Student: The target is a GNAT family acetyltransferase from Pseudomonadota, with this sequence: MRVADHCLAVADLWVMSDDDDHAVAFMGLTDNSIDSLFVSPAHAGKGIGRQLVEHARSLAGPLMVDVNEQNLPAVGFYGRLGFRVTGQSERDNDGRPHPLLHMAMV

The starting minibinder is: GLYRIPIADGSLESRDWESRLREALRALGGPEAESEPSDAEREALREVLRILSEIIRRLRERAR

Computed backbone of the complex, before any changes:
Amino acid sequence: MRVADHCLAVADLWVMSDDDDHAVAFMGLTDNSIDSLFVSPAHAGKGIGRQLVEHARSLAGPLMVDVNEQNLPAVGFYGRLGFRVTGQSERDNDGRPHPLLHMAMV
Amino acid sequence: GLYRIPIADGSLESRDWESRLREALRALGGPEAESEPSDAEREALREVLRILSEIIRRLRERAR
Repeated sequence: MRVADHCLAVADLWVMSDDDDHAVAFMGLTDNSIDSLFVSPAHAGKGIGRQLVEHARSLAGPLMVDVNEQNLPAVGFYGRLGFRVTGQSERDNDGRPHPLLHMAMV
Repeated sequence: GLYRIPIADGSLESRDWESRLREALRALGGPEAESEPSDAEREALREVLRILSEIIRRLRERAR
């Protein structure tokens, strides 16, 4: 199954642009679950990811996200924004052996 | 600026960019592609951002 087709079928896609209308980050959001969040490396460290998460929280209340446990930068990012680990899976949402941490805002 | 791309409700008319966006997102991969991005994953991210930039410019033109 193609993850991208699922995201486009069910998620709203939120996009951050610079002053010249260049997209620098995007976030897929379904209900209160962040499906994806990517920030251009050229714009890292500018608080853009936090802005997207704060926007999602304003729309949907306390949020949830699943993060690959090996993606330590992402785990740290969400932790700094008030997410805490609430569980884990040995396999991702497609059944592949990529363990996920379930994180939620408390 | 912050933009909502209304792909899920179908308001963006059927265009080649929708299928290009789906393909670029597929090349970027799902959660298993996030922990250590390869050169291919970085290129896919650049392509997604390029397509999103085009969509944003078109949305702004239509709002005028």

Tutor: All the structures and binding outcomes here are computer predictions, not measurements.

Student: Does p.Ala8Val/p.Leu45Ile represent an improvement in predicted binding to the target?

Tutor: No, a predicted regression, so we keep the starting design. The binder's Val8 leans more fully on the target's Leu8 than alanine does. In the binder's second helix, Ile45 meets the target's Phe38 just as leucine does. These contacts don't explain the loss, and either mutation could be responsible.

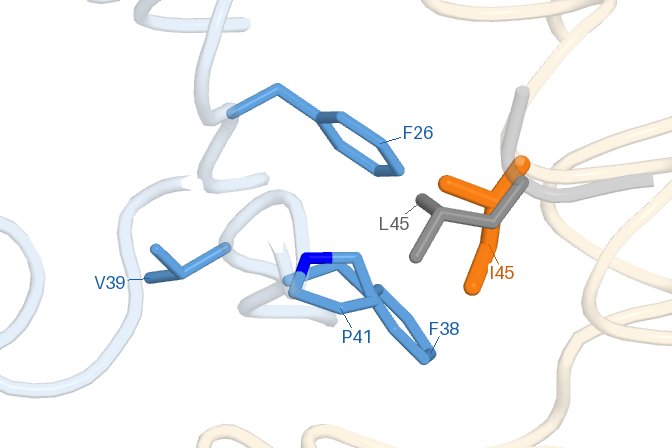
The p.Leu45Ile site near the target's Phe26 and Phe38, with the old side chain in gray, the new one in orange and target residues in blue. Throughout, dashed lines are the polar contacts of just the one model drawn; some don't hold up in repeat predictions, and the text doesn't count them.

Student: Is p.Arg4His/p.Arg60Lys expected to strengthen the binder's hold?

Tutor: No, predicted binding stays roughly where it was, and neither mutation is kept. On the binder's strand, His4 replaces a salt bridge to the target's Asp12 with a hydrogen bond, and still lies against the target's Trp14. The binder's Lys60 preserves the salt bridge to the target's Asp21, as suits another positive side chain.

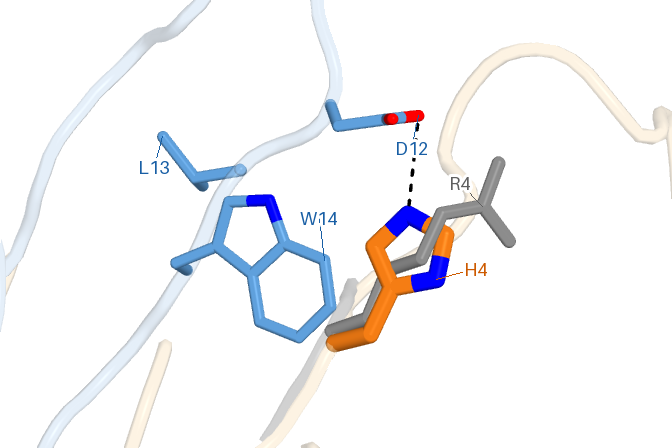
The p.Arg4His site with the target's Asp12, Leu13 and Trp14.

Student: Does p.Leu2Ile/p.Glu32Ala give better predicted affinity than the best design so far?

Tutor: No, about equal in the model, so it is set aside. The binder's Ile2 retains leucine's contacts with the target's Trp14 and His55 and also reaches Met16 and Leu52, to no evident benefit. Binder loop position 32 has no lasting contact as either glutamate or alanine.

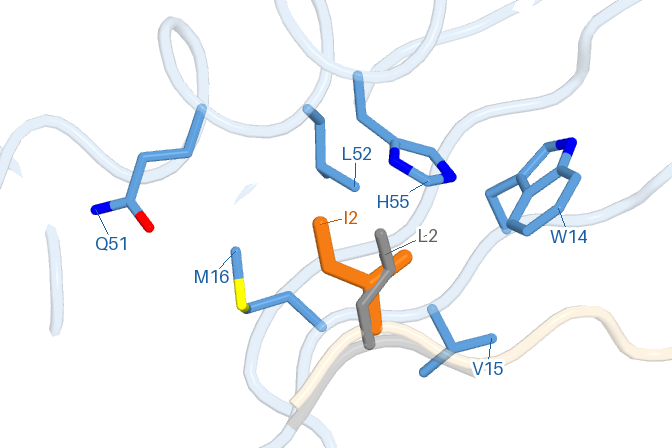
The p.Leu2Ile site with the target's Trp14, Met16, Leu52 and His55.

Student: How does p.Leu21Met/p.Arg60Leu look for binding?

Tutor: Unremarkable, with predicted binding unchanged, and we don't adopt it. In the binder's first helix, Met21 rests on the target's Leu8, which leucine only grazes. The binder's Leu60 stays beside the target's Asp21 but cannot form a salt bridge, while its Glu32 gains a hydrogen bond to the target's Asn71. Either that bridge matters little or the gains offset it.

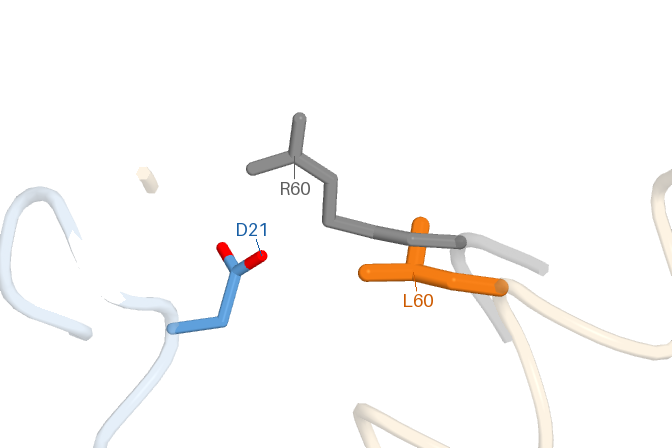
The p.Arg60Leu site with the target's Asp21.

Student: Is p.Leu2Val/p.Ala8Gly a predicted improvement?

Tutor: No, computed binding is neither better nor worse, so the starting design stands. The binder's shorter Val2 trades the target's Trp14 and His55 for Met16, and its Gly8, like alanine, only brushes the target's Leu8. The binder's Ile7 gains a backbone hydrogen bond to the target's Ala11, which may compensate.

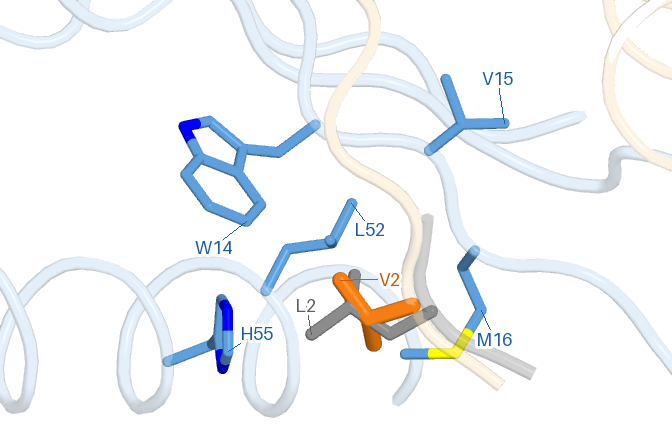
The p.Leu2Val site with the target's Trp14, Met16 and His55.

Student: Does p.Tyr3Met/p.Arg60Val tighten the modelled grip?

Tutor: No, the predicted grip is much the same, and this mutant isn't kept. The binder's Met3 loses tyrosine's contact with the target's Ser17 but retains the backbone hydrogen bond to Val15, since strand pairing uses main-chain atoms. The binder's Val60 hardly reaches the target's Asp21, again suggesting that salt bridge is dispensable.

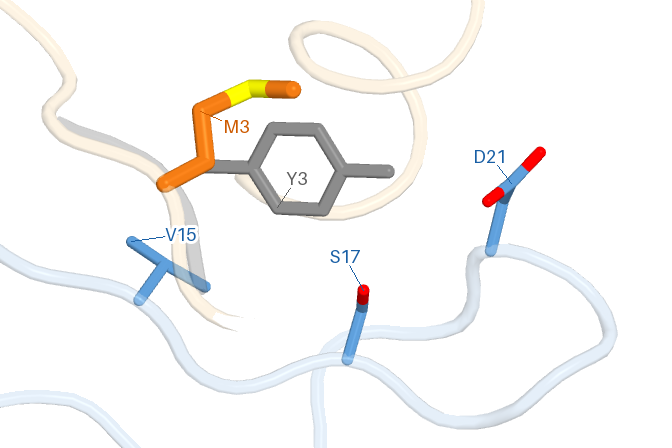
The p.Tyr3Met site with the target's Val15, Ser17 and Asp21.

Student: Does p.Leu28Trp/p.Glu34Met raise the predicted affinity?

Tutor: No, it is computed to be about equal, so neither carries forward. In the binder's first helix, Trp28 covers the target's Phe26 and Phe38, as leucine does, and extends to Ser36. The binder's Met34 meets the target's Asn71, where glutamate has no regular partner. There seems to be room for a large ring at 28, but no net reward in this pairing.

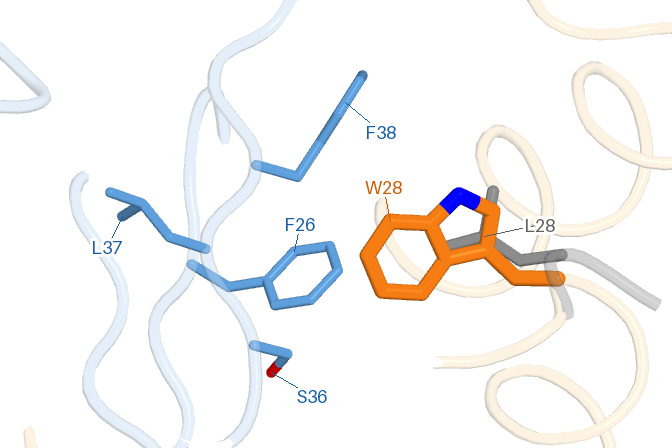
The p.Leu28Trp site with the target's Phe26, Ser36 and Phe38.

Student: What is the outlook for p.Glu34Gln/p.Ile56Ser?

Tutor: Poor; predicted binding deteriorates, and we discard it. Binder position 34 has no consistent contact before or after. In the second helix, however, Ile56 sits against the target's Val15 and Asp21, and the small, polar serine reaches neither. Losing that hydrophobic cover is the likelier cause.

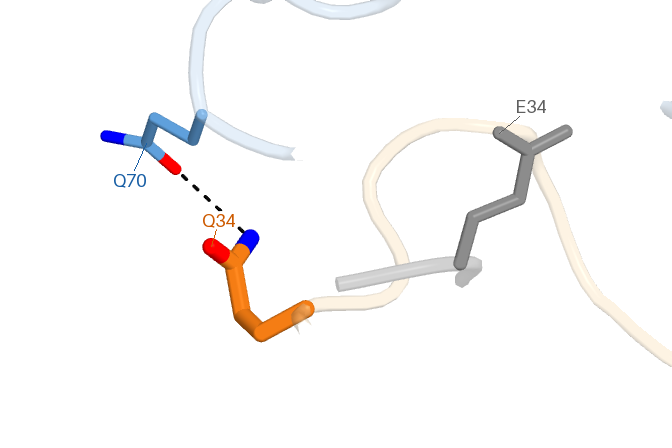
The p.Glu34Gln site near the target's Gln70, with the old binder overlaid on the new pose.

Student: Does p.Leu45Arg/p.Val48Lys improve binding in the model?

Tutor: No, it is a large predicted regression and is dropped. The binder's Leu45 and Val48 lie against the target's Phe38 and Phe26, respectively, and the mutant has no reliably placed complex. Burying charges against these aromatic rings is probably costly, though we can't apportion the blame.

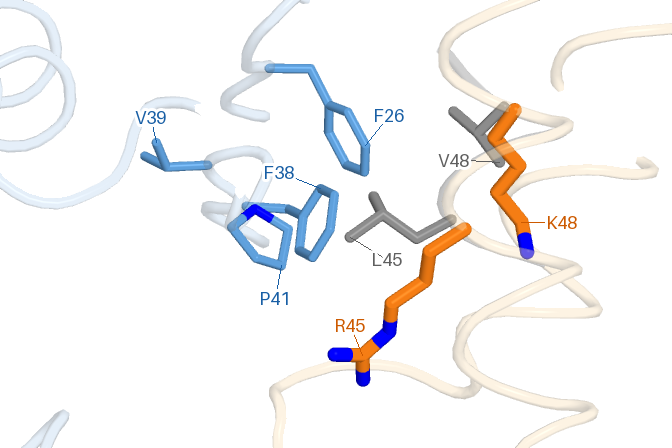
The p.Leu45Arg/p.Val48Lys sites with the target's Phe26 and Phe38.

Student: Should p.Val48Leu/p.Leu52Glu strengthen the hold?

Tutor: No, predicted binding gets far weaker, so it is dropped too. The binder's Val48 touches the target's Phe26, and its Leu52 spans Val15 and Phe26. The mutant's position on the target is too uncertain to read new contacts. I suspect the glutamate, a charge on a greasy surface, although the larger Leu48 could also crowd the site.

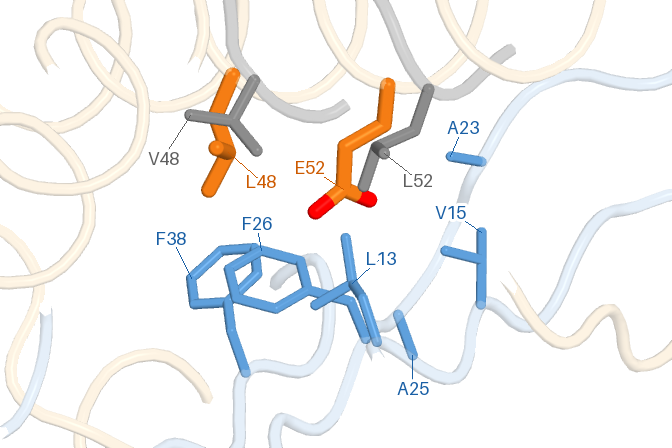
The p.Val48Leu/p.Leu52Glu sites with the target's Leu13, Val15 and Phe26.

Student: Does p.Ile7Val/p.Leu49Pro offer better computed affinity than the best design so far?

Tutor: No, poorer predicted affinity, and we stay with the starting design. The binder's Val7 contacts the target's Leu13, whereas isoleucine only skims Leu8. But the binder's Leu49 nestles against the target's Ala23, Val24 and Ser40, and proline manages just a light touch on Ala23. Proline also lacks the backbone NH a helix needs, so it may distort the second helix.

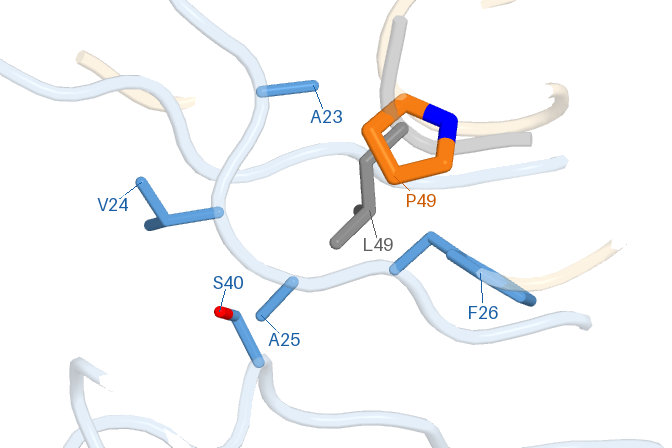
The p.Leu49Pro site with the target's Ala23, Val24 and Ser40.

Student: How does p.Arg4Leu/p.Pro31Arg look?

Tutor: Promising: predicted binding improves, making this the best design so far. Binder position 4 gives up its salt bridge to the target's Asp12, and leucine settles against Trp14, Met16 and His55, much where the binder's Leu2 sat. Leu2 moves to the target's Asp18 and Ile48, and the binder's Gly1 switches from the target's Ser17 to Asp19. The strand appears to slide by two residues, putting a hydrophobic side chain on a largely nonpolar patch. In the binder's loop, Arg31 just grazes the target's Leu37 and Phe38, where proline has no steady partner. Leu4 looks more influential, but it isn't tested alone.

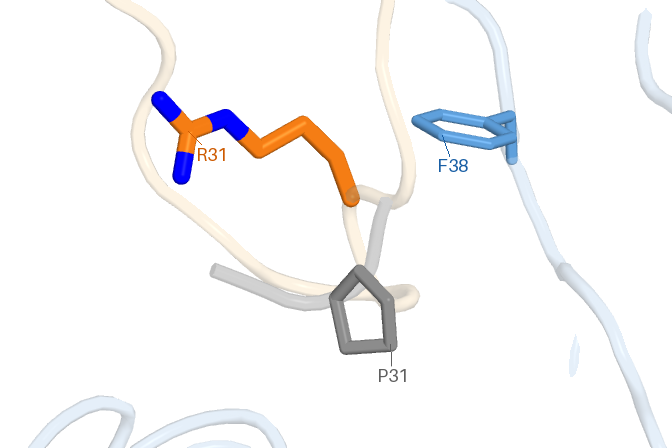
The p.Pro31Arg site near the target's Phe38, with the old binder overlaid on the new pose.

Student: Is p.Pro6Arg/p.Arg31Gly a predicted improvement on that?

Tutor: Yes, a predicted improvement, and it becomes the best design so far. The binder's Arg6 keeps proline's contact with the target's Trp14 and adds a salt bridge to Asp12, taking the role Arg4 originally had. The binder's Gly31 replaces arginine's glancing contacts with a backbone hydrogen bond to the target's Leu37, perhaps because glycine lets the loop bend closer. Either mutation, or both, could account for the gain.

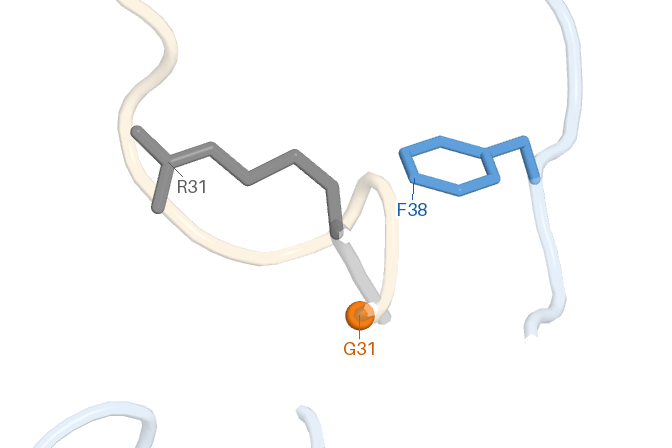
The p.Arg31Gly site with the target's Phe38.

Student: Does p.Arg6Phe/p.Leu49Glu strengthen the modelled hold?

Tutor: No, predicted binding weakens sharply, and we keep the previous design. No trustworthy binding arrangement emerges. Phenylalanine cannot reproduce the binder's Arg6 salt bridge to the target's Asp12, and glutamate puts a charge where the binder's Leu49 meets the target's Ala23 and Val24. Both are plausible causes.

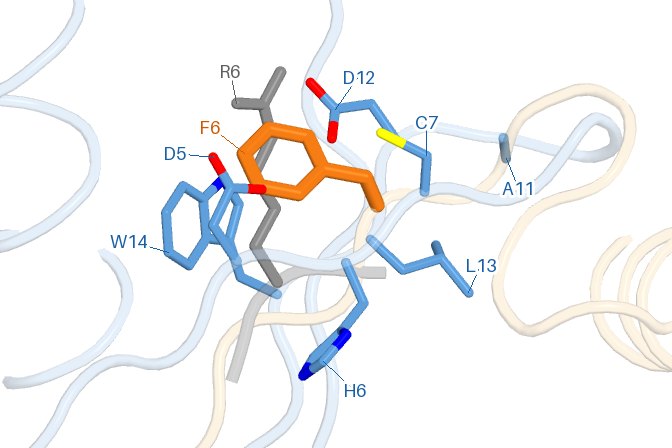
The p.Arg6Phe site near the target's Asp12 and Trp14, with the mutant overlaid on the earlier design's pose.

Student: Does p.Arg6Ile/p.Glu32Gln give better predicted affinity?

Tutor: No, poorer in the model, so it isn't kept. The binder's Ile6 loses the salt bridge to the target's Asp12 and the contact with Trp14. The binder's Glu32 now lies against the target's Leu37, Ala74 and Tyr78; glutamine loses Leu37 but preserves a hydrogen bond to Tyr78. The pose shifts, with the binder's Gly1 and Leu2 returning to the target's Ser17 and Trp14. That suggests Arg6 helps hold the strand in its newer alignment.

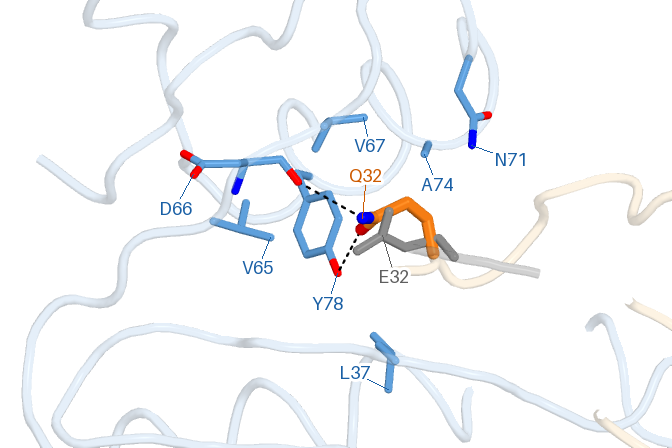
The p.Glu32Gln site with the target's Leu37, Ala74 and Tyr78.

Student: How does p.Gly1Ser/p.Arg60Lys look for binding?

Tutor: Promising, with better predicted binding, so it is the best design so far. The binder's Ser1 hydrogen-bonds to the target's Asp19, which glycine holds through its backbone, and a hydroxyl is a good partner for aspartate. The binder's Lys60 keeps the salt bridge to the target's Asp21 and also rests against it. The earlier mutant with Lys60 showed no gain, which hints at serine, but the background differs.

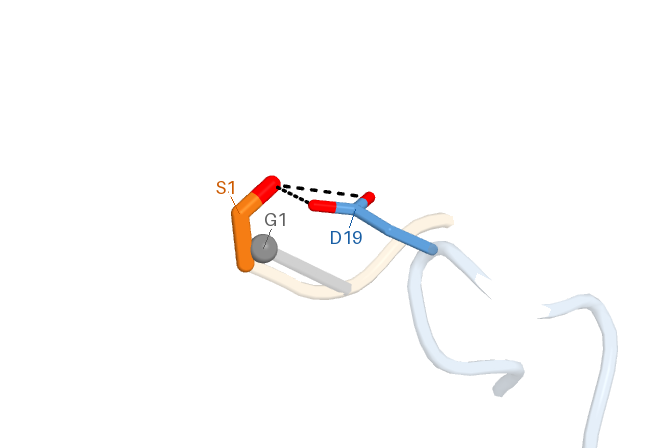
The p.Gly1Ser site with the target's Asp19.

Student: Does p.Val48Ala/p.Ser53Thr represent a predicted improvement?

Tutor: No, a predicted regression, and it is set aside. The binder's Ala48 still touches the target's Phe26, though with less bulk. Its Thr53 preserves serine's hydrogen bond to the backbone of the target's Ala23 and adds contact with His22. The binder's loop also rearranges: Gly31 loses its bond to the target's Leu37, which Ala33 takes up, and Glu32 no longer rests on the target's Ala74 and Tyr78. Thinner packing or that movement may explain the decline.

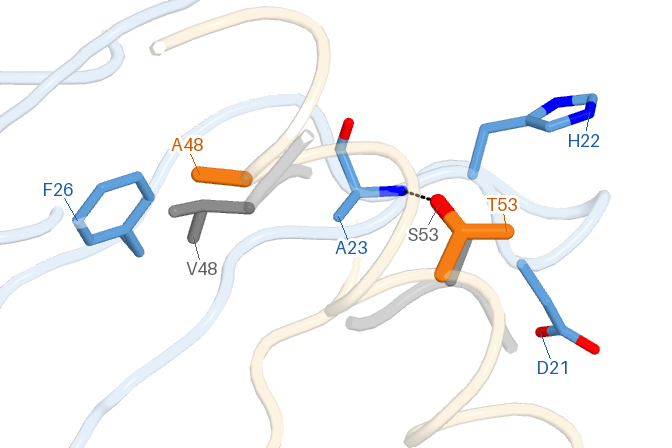
The p.Val48Ala/p.Ser53Thr sites with the target's His22, Ala23 and Phe26.

Student: Which design is best overall?

Tutor: The one carrying p.Gly1Ser/p.Arg4Leu/p.Pro6Arg/p.Pro31Gly/p.Arg60Lys relative to the start. Its predicted binding is far better, and its interface is modelled with confidence. Its sequence is: SLYLIRIADGSLESRDWESRLREALRALGGGEAESEPSDAEREALREVLRILSEIIRRLKERAR

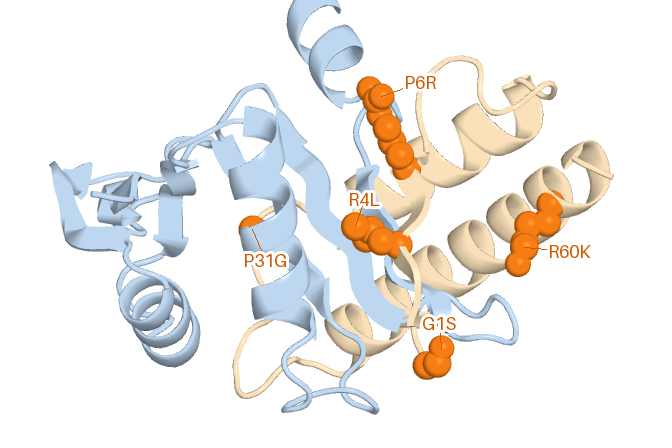
The final complex, with the target in pale blue, the binder in pale orange and side chains that differ from the start as orange spheres.

Student: So what does this target want from a binder?

Tutor: The predictions favor a strand that pairs, through binder positions 3, 5 and 7, with the backbone of the target's Ser17, Val15 and Leu13. Along it, they favor leucine at 4 against the target's Trp14, Met16 and His55, arginine at 6 for Asp12, and possibly serine at 1 for Asp19. In the binder's loop, they favor glycine at 31 bonding to the target's Leu37, with Glu32 reaching the target's Tyr78.

They also favor hydrophobic helix faces, with the binder's Leu25, Leu28, Leu45, Val48, Leu49, Leu52 and Ile56 covering the target's Val15, Ala23, Val24, Phe26 and Phe38. Binder position 60 appears tolerant. Since the mutations come in pairs, individual roles remain inferences, but the predictions argue against a hydrophobic replacement for the binder's Arg6, proline at 49, smaller side chains at 48 or 56 and, above all, charges at 45, 48, 49 or 52.